# Reading a nanobody's interface with a flavin reductase-like protein

The target is a flavin reductase-like domain-containing protein from Clostridia: MKQINICDLKENAVKLIRDDWALLTAADENKGSCNPMTVSWGGIGELWGKDTATVYVRESRYTKTLIDKENYFSLCFFEPEFKKALSFCGSHSGRDCDKIKETGLTPVYDEKAPYFKEAKIVLICKKEACLYLDEKSFIDKEIMPKWYSDHDMHYIYFSEIEKVLISESF

The starting nanobody is: EVQLVESGGGLVQPGRSLTLSCAASGSTYDFDYSGWYRQAPGKQRELVAAIIRGYLNYADSVKGRFTISRDNAKNSIYLQMNSLRPEDTALYYCARSLEPFSLKHYWGQGTQVTVSS

Folding the sequences together gives this model.
Amino acid sequence: MKQINICDLKENAVKLIRDDWALLTAADENKGSCNPMTVSWGGIGELWGKDTATVYVRESRYTKTLIDKENYFSLCFFEPEFKKALSFCGSHSGRDCDKIKETGLTPVYDEKAPYFKEAKIVLICKKEACLYLDEKSFIDKEIMPKWYSDHDMHYIYFSEIEKVLISESF
Amino acid sequence: EVQLVESGGGLVQPGRSLTLSCAASGSTYDFDYSGWYRQAPGKQRELVAAIIRGYLNYADSVKGRFTISRDNAKNSIYLQMNSLRPEDTALYYCARSLEPFSLKHYWGQGTQVTVSS
């Protein structure tokens, strides 16, 4: 992995998040390792004069308990051959299984957040703010019944992108 | 309140085809995050095929034989099952999710598919 400036990243942020997906990865003291959760909702932009990653985590997810304890997390993006691994990480809870064992991904701990050797792009993110997405916030009244009928709301995490790593394999 | 209703199950001989349908009643859904699961007697419910917006995910055991599709105008998803085998015998459930990668699914009642001579 080599470090780049985020402005040299060539990928479209919407396609990267929506289509390539990411592993939101946090340290996991309970397992002595890390826990990935697949996301395909999020943002890359600018806030408070900082390059910013935005992630959404439902109240019920195991990953929320981990990122609430940590100052840092990573977003890891992968080549298409990892889609099965990403599908597994998104559809299983770290409460119930060891996702690292199940997928065979290789955790790396040489940065402020854990990440994966197999990733093509890694964002090292410093947690800056957390906002509860309150039911009263919805202007479009169809959102609540469509996405939150079980009342398992998202928390919105804003983070500074402190470092961008890219794979040296092209 | 939204209910998922499966149809199209039945008894068929090995090598034949069936099409399963799942419709949402009570409101319009785009089925962006949905799929088909099945449960054979004495076994756990397993994924057959899922829609994750623009990505289609298939269990290895059905890949190349089954095709999931979506028709948002009819508020429905389908499972085309070709080259059916006795091991495909199961109760087939339609499912929807409230997120792209869900730990929680909302299920229909199921439709029985039986493949035997």

Numbering is sequential along each chain, and residues belong to the nanobody unless marked as the target's. Every gain, loss and tie described here is a computational estimate, as is every structure; nothing is measured.

The site mixes exposed tryptophans with positive charges. CDR1 meets target K146 and W147, while CDR2 lies against target R18, W21, K83 and K84. In CDR3, E99 pairs with target R58 and R61, P100 rests on target W41, and F101 sits among target W21, T38 and G90. Each design is built on the best so far, the incumbent, and compared with it.

## The CDR3 loop and its neighbours

Q: Are R53H, F101W and L103I together predicted to be favourable or unfavourable for binding?

A: Neither; the set looks neutral, and the start remains the incumbent. H53 still touches target R18 without the like-charge pairing. W101 adds target V39 but loses a backbone hydrogen bond to target R61, and I103 lets go of target R61 and S93. Gains and losses may cancel.

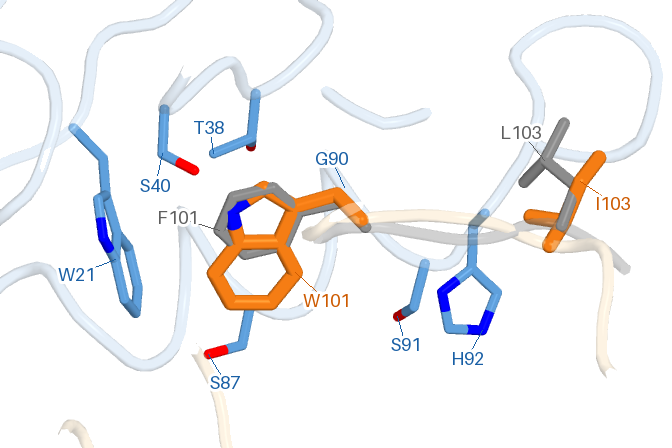
F101W and L103I near target W21, T38, G90 and S91, with old side chains gray, new ones orange and target residues blue. Each close-up shows one of several predicted models, with close polar atoms joined by dashes; the description keeps to bonds found in a majority of the models.

Q: Would E99D be expected to help or hurt the interaction?

A: Help, and this design becomes the incumbent. The shorter acid keeps the salt bridge to target R58 and gives up the one to target R61. F101 loses its backbone bond but gains target S40, and K104 pairs with target D152. Aspartate may let the loop settle better.

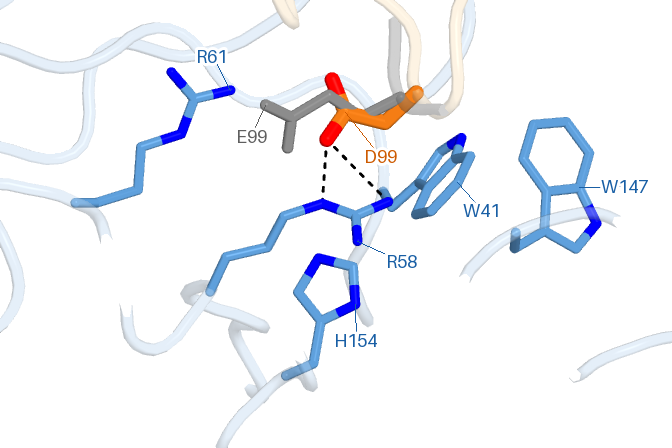
E99D beside target W41, R58 and R61.

Q: Would S97M, L98V and F101Y be a step backward?

A: Yes, predicted binding worsens sharply. No reliable pose emerges, so the new contacts are unknown. In the incumbent, S97 grazes target W147, L98 lies against target W147 and D150, and F101 fits among target W21, T38, V39, S40 and G90. That pocket may not suit a tyrosine hydroxyl, though any of the mutations could be responsible.

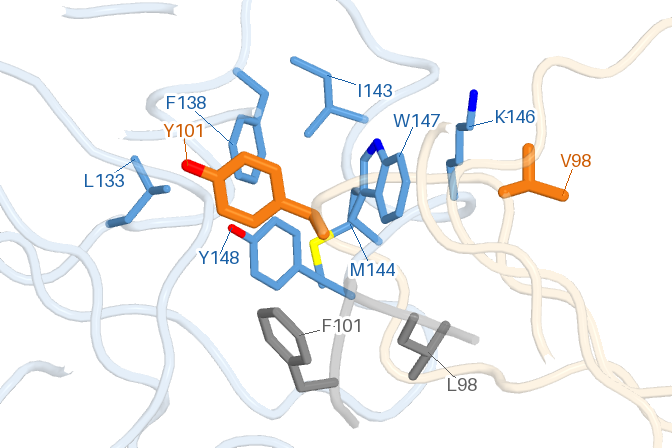
F101Y and L98V laid onto the earlier design's pose, with target K146, W147 and Y148.

Q: Quick check on I52Y, R96D and K104L: gain, loss or wash?

A: A large predicted loss. Y52 keeps target W21 and adds a hydrogen bond to target S40. However, D96 abandons arginine's bond to the backbone of target K146, and uncharged L104 cannot form lysine's salt bridges with target D150 and D152. These losses plausibly outweigh the new bond.

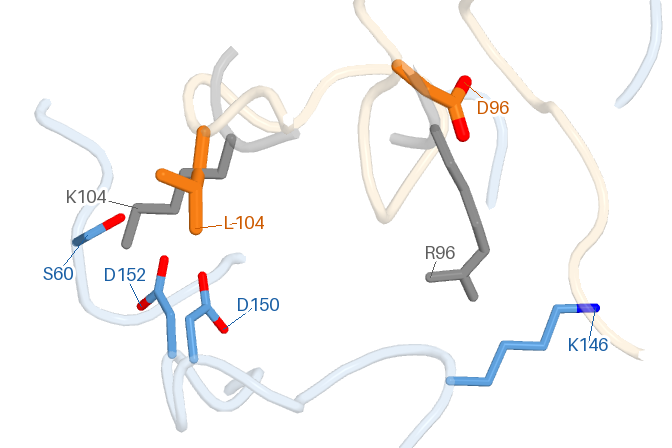
K104L and R96D with target K146, D150 and D152.

Q: Do D30Q and F101Q look favourable or unfavourable for binding?

A: Unfavourable, by prediction. Q30 loses the salt bridge to target K146. Q101 trades phenylalanine's pocket for hydrogen bonds to target H154 and the backbone of target Y56 and R58. Polar bonds may be poor compensation for a buried ring, but the two mutations cannot be separated here.

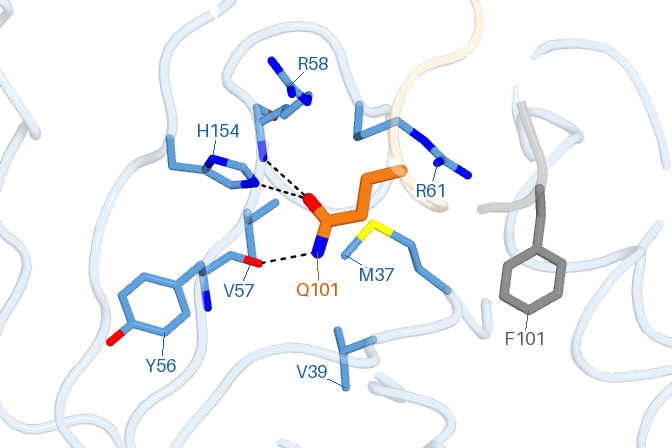
F101Q with target Y56, R58 and H154, the old binder laid onto the new pose.

Q: Would Y55R with D99E help or hurt the modelled interaction?

A: Hurt, badly, and the nanobody cannot be placed with confidence. The mutations remove the ring lying on target W21 and K83 and lengthen the acid facing target R58. Since the start docks with E99, suspicion falls more on R55, which would bring positive charge near a target lysine.

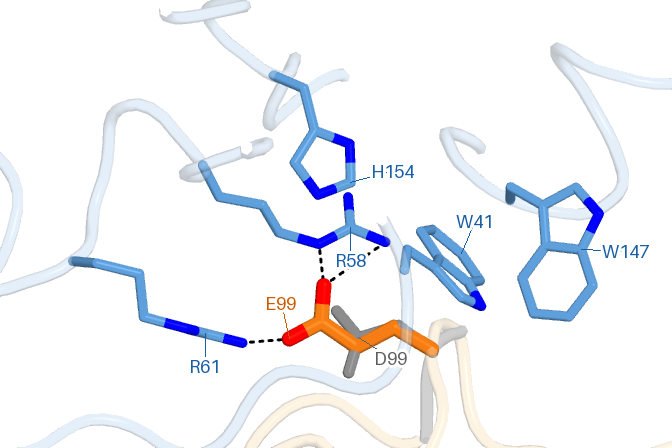
D99E with target W41, R58 and R61.

Q: Would P100I set this binder back?

A: Yes, predicted binding worsens. Proline rests on target W41, whereas isoleucine touches target S40 instead. New hydrogen bonds from N57 to target K84 and S87 do not make up the difference. Proline's rigid ring may help shape the loop.

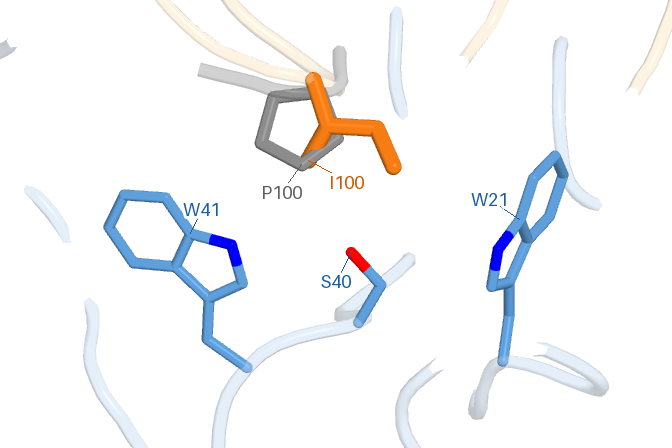
P100I among target W21, S40 and W41.

Q: And P100I with L103W: gain, loss or wash?

A: A predicted loss. I100 now touches both target S40 and W41, and W103 reaches beyond target S91 to target R61 and S93. The broader packing does not rescue the design, which fits the idea that proline matters for backbone shape.

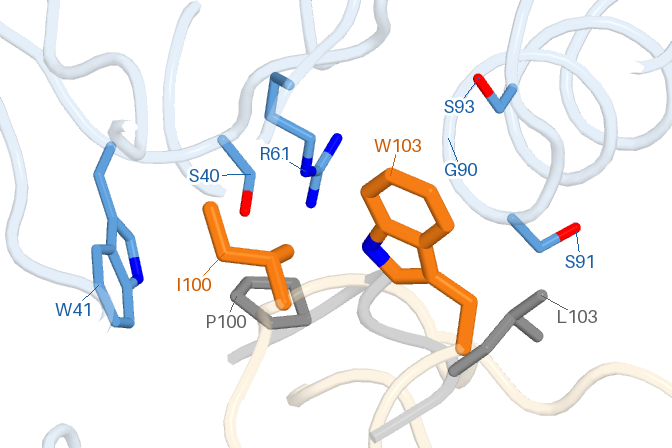
L103W and P100I with target W41, R61, S91 and S93.

Q: Is D99P computed to be favourable or unfavourable?

A: Unfavourable. P99 touches target W147 and makes a backbone hydrogen bond to target R58, but the salt bridge is gone. That arginine appears to prefer an acidic partner, although contacts also rearrange in CDR2.

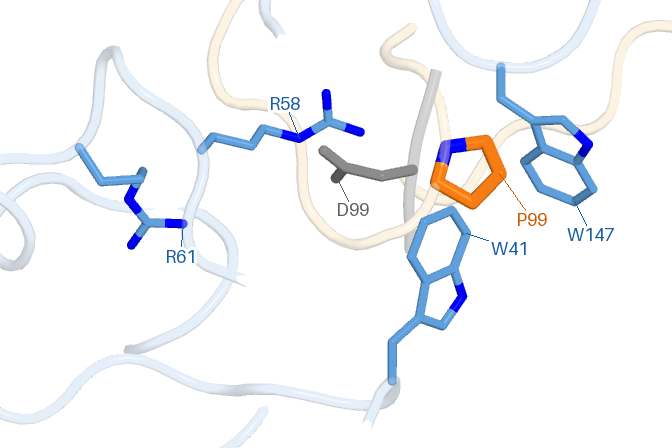
D99P beside target R58, R61 and W147.

## The flanks around target K83 and K146

Q: Would Y55V with R96K help or hurt?

A: Hurt, with a large drop in predicted binding. Valine fails to hold target W21 and K83, and I52 also leaves target W21. K96 only brushes target K146, whose backbone arginine bonds to. Both replacements may lack the necessary reach.

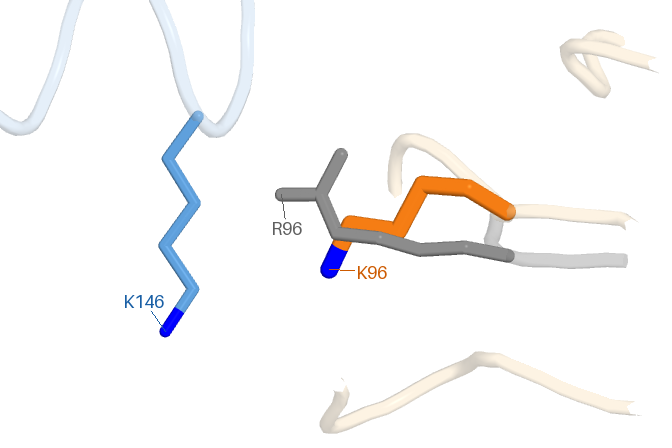
R96K next to target K146.

Q: Would Y55N, D99L and Y106W be a step backward?

A: Yes, a long one in predicted binding, and the pose shifts. N55 has no lasting contact, L99 swaps the salt bridge for packing on target W147, and W106 loses tyrosine's hydrogen bond to target S149. Each design replacing Y55 fares much worse, suggesting its ring matters, though it never changes alone.

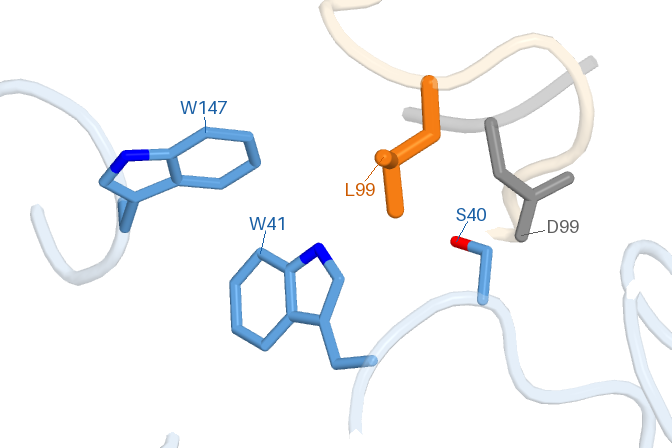
D99L with target S40, W41 and W147, the old binder laid onto the new pose.

Q: Quick check on Y106F: gain, loss or wash?

A: A predicted wash, so the incumbent stays. Removing the hydroxyl removes the hydrogen bond to target S149, and Y33 loses its bond to target W41. Neither bond seems essential.

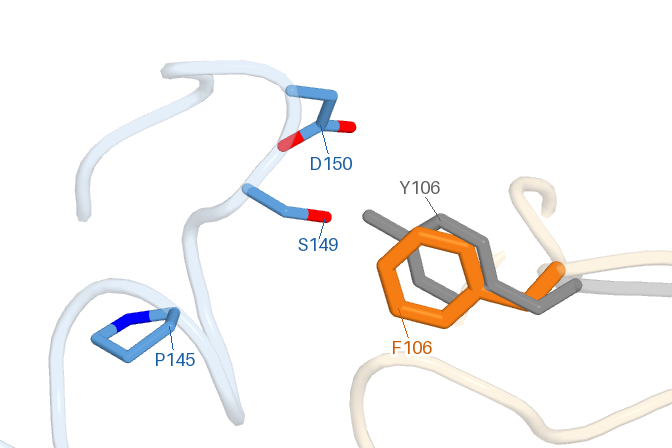
Y106F near target P145, S149 and D150.

## CDR2 and CDR3 across the tryptophans

Q: Are N57T and L98P favourable or unfavourable for predicted binding?

A: Favourable, and both enter the incumbent. T57 only skims target K84 and S87. P98 keeps target W147 and gains target K146, giving up target D150 and a backbone bond to target R58. Meanwhile Y55 bonds to the backbone of target K84, and F101 regains its backbone bond to target R61. Proline may stiffen CDR3 usefully, but neither mutation is tested alone.

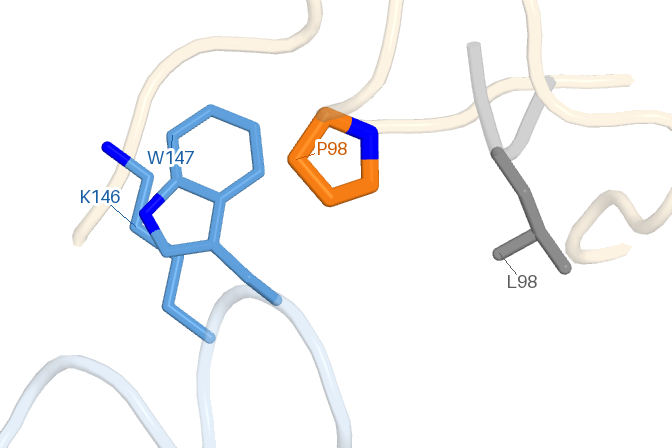
L98P with target K146 and W147, the old binder laid onto the new pose.

Q: Would Y29F, R53Q and F101Y help or hurt the interaction?

A: Hurt, severely, by prediction. In the incumbent, Y29 touches target K146, R53 touches target R18, and F101 fills its pocket. There is no trustworthy new pose to explain the drop. Both designs carrying F101Y end this way, which casts suspicion on the hydroxyl without isolating it.

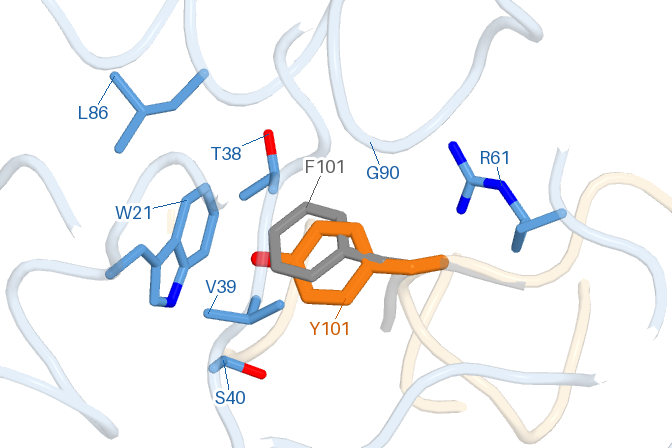
F101Y among target W21, T38, V39, S40 and G90.

Q: Would G54D with D99E move this binder backward?

A: No, the prediction is more like standing still, and neither is kept. Position 54 has no stable contact either way, and E99 preserves aspartate's contacts with target W41, R58 and W147. The shorter acid's earlier advantage may depend on the surrounding loop, or G54D may mask it.

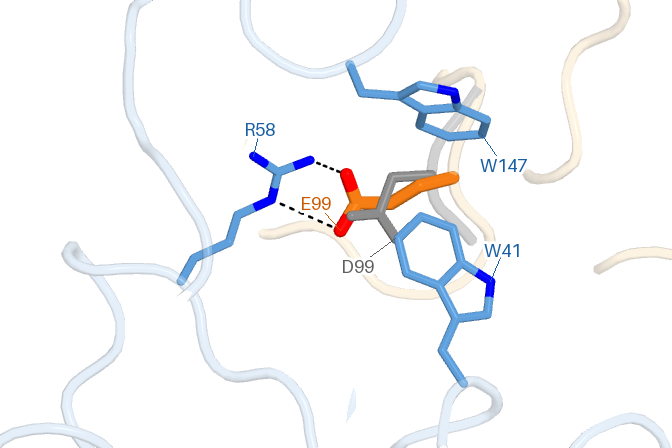
D99E beside target W41, R58 and W147.

Q: R53Y, G54D and Y58D together: gain, loss or wash?

A: A predicted gain, and all three are kept. Y53 removes a positive charge from beside target R18, lies against target W21 and hydrogen-bonds to target S40. D58 makes a backbone bond to target K84, which Y58 only grazes, while D54 still has no steady partner. K104 loses its salt bridge to target D150. Added packing and a more negative CDR2 plausibly suit this basic surface, though the credit cannot be divided.

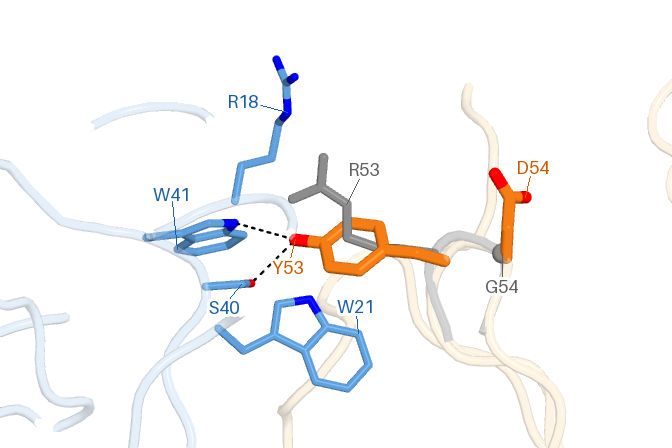
R53Y and G54D with target R18, W21, S40 and W41.

## The whole interface

This last incumbent is the best design overall. It carries R53Y, G54D, N57T, Y58D, L98P and E99D, has a confidently modelled interface, and is predicted to bind far better than the start.

Its sequence is: EVQLVESGGGLVQPGRSLTLSCAASGSTYDFDYSGWYRQAPGKQRELVAAIIYDYLTDADSVKGRFTISRDNAKNSIYLQMNSLRPEDTALYYCARSPDPFSLKHYWGQGTQVTVSS

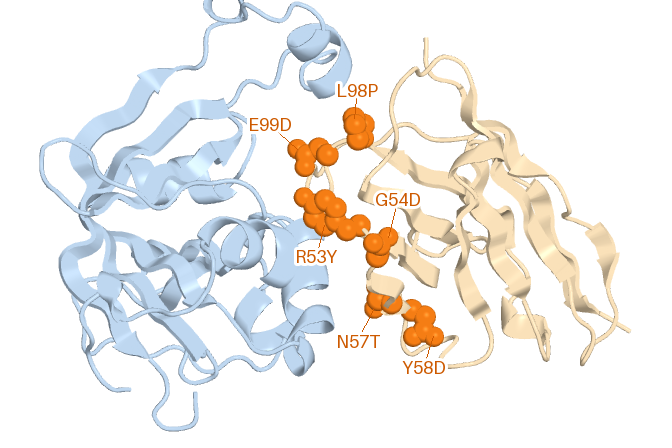
The final complex, with the target pale blue, the nanobody pale orange and side chains that differ from the start as orange spheres.

The predictions favour a CDR3 with prolines at 98 and 100, against target W147 and W41 respectively, and an acid between them to pair with target R58. Phenylalanine at 101 suits the pocket beside target W21, although tryptophan is tolerated in one combination, and L103 covers target S91 to S93.

In CDR2, they favour I52 and tyrosines at 53 and 55 gathered around target W21. Nearby, the backbone of D58 and the charge of framework D60 engage target K84. At the other flank, the hydroxyl of Y106 looks optional.

The clearest things to avoid, from single mutations, are isoleucine at 100 and proline in place of the acid at 99. Combined mutations also argue, less directly, against replacing Y55 or R96 and against putting tyrosine or glutamine at 101.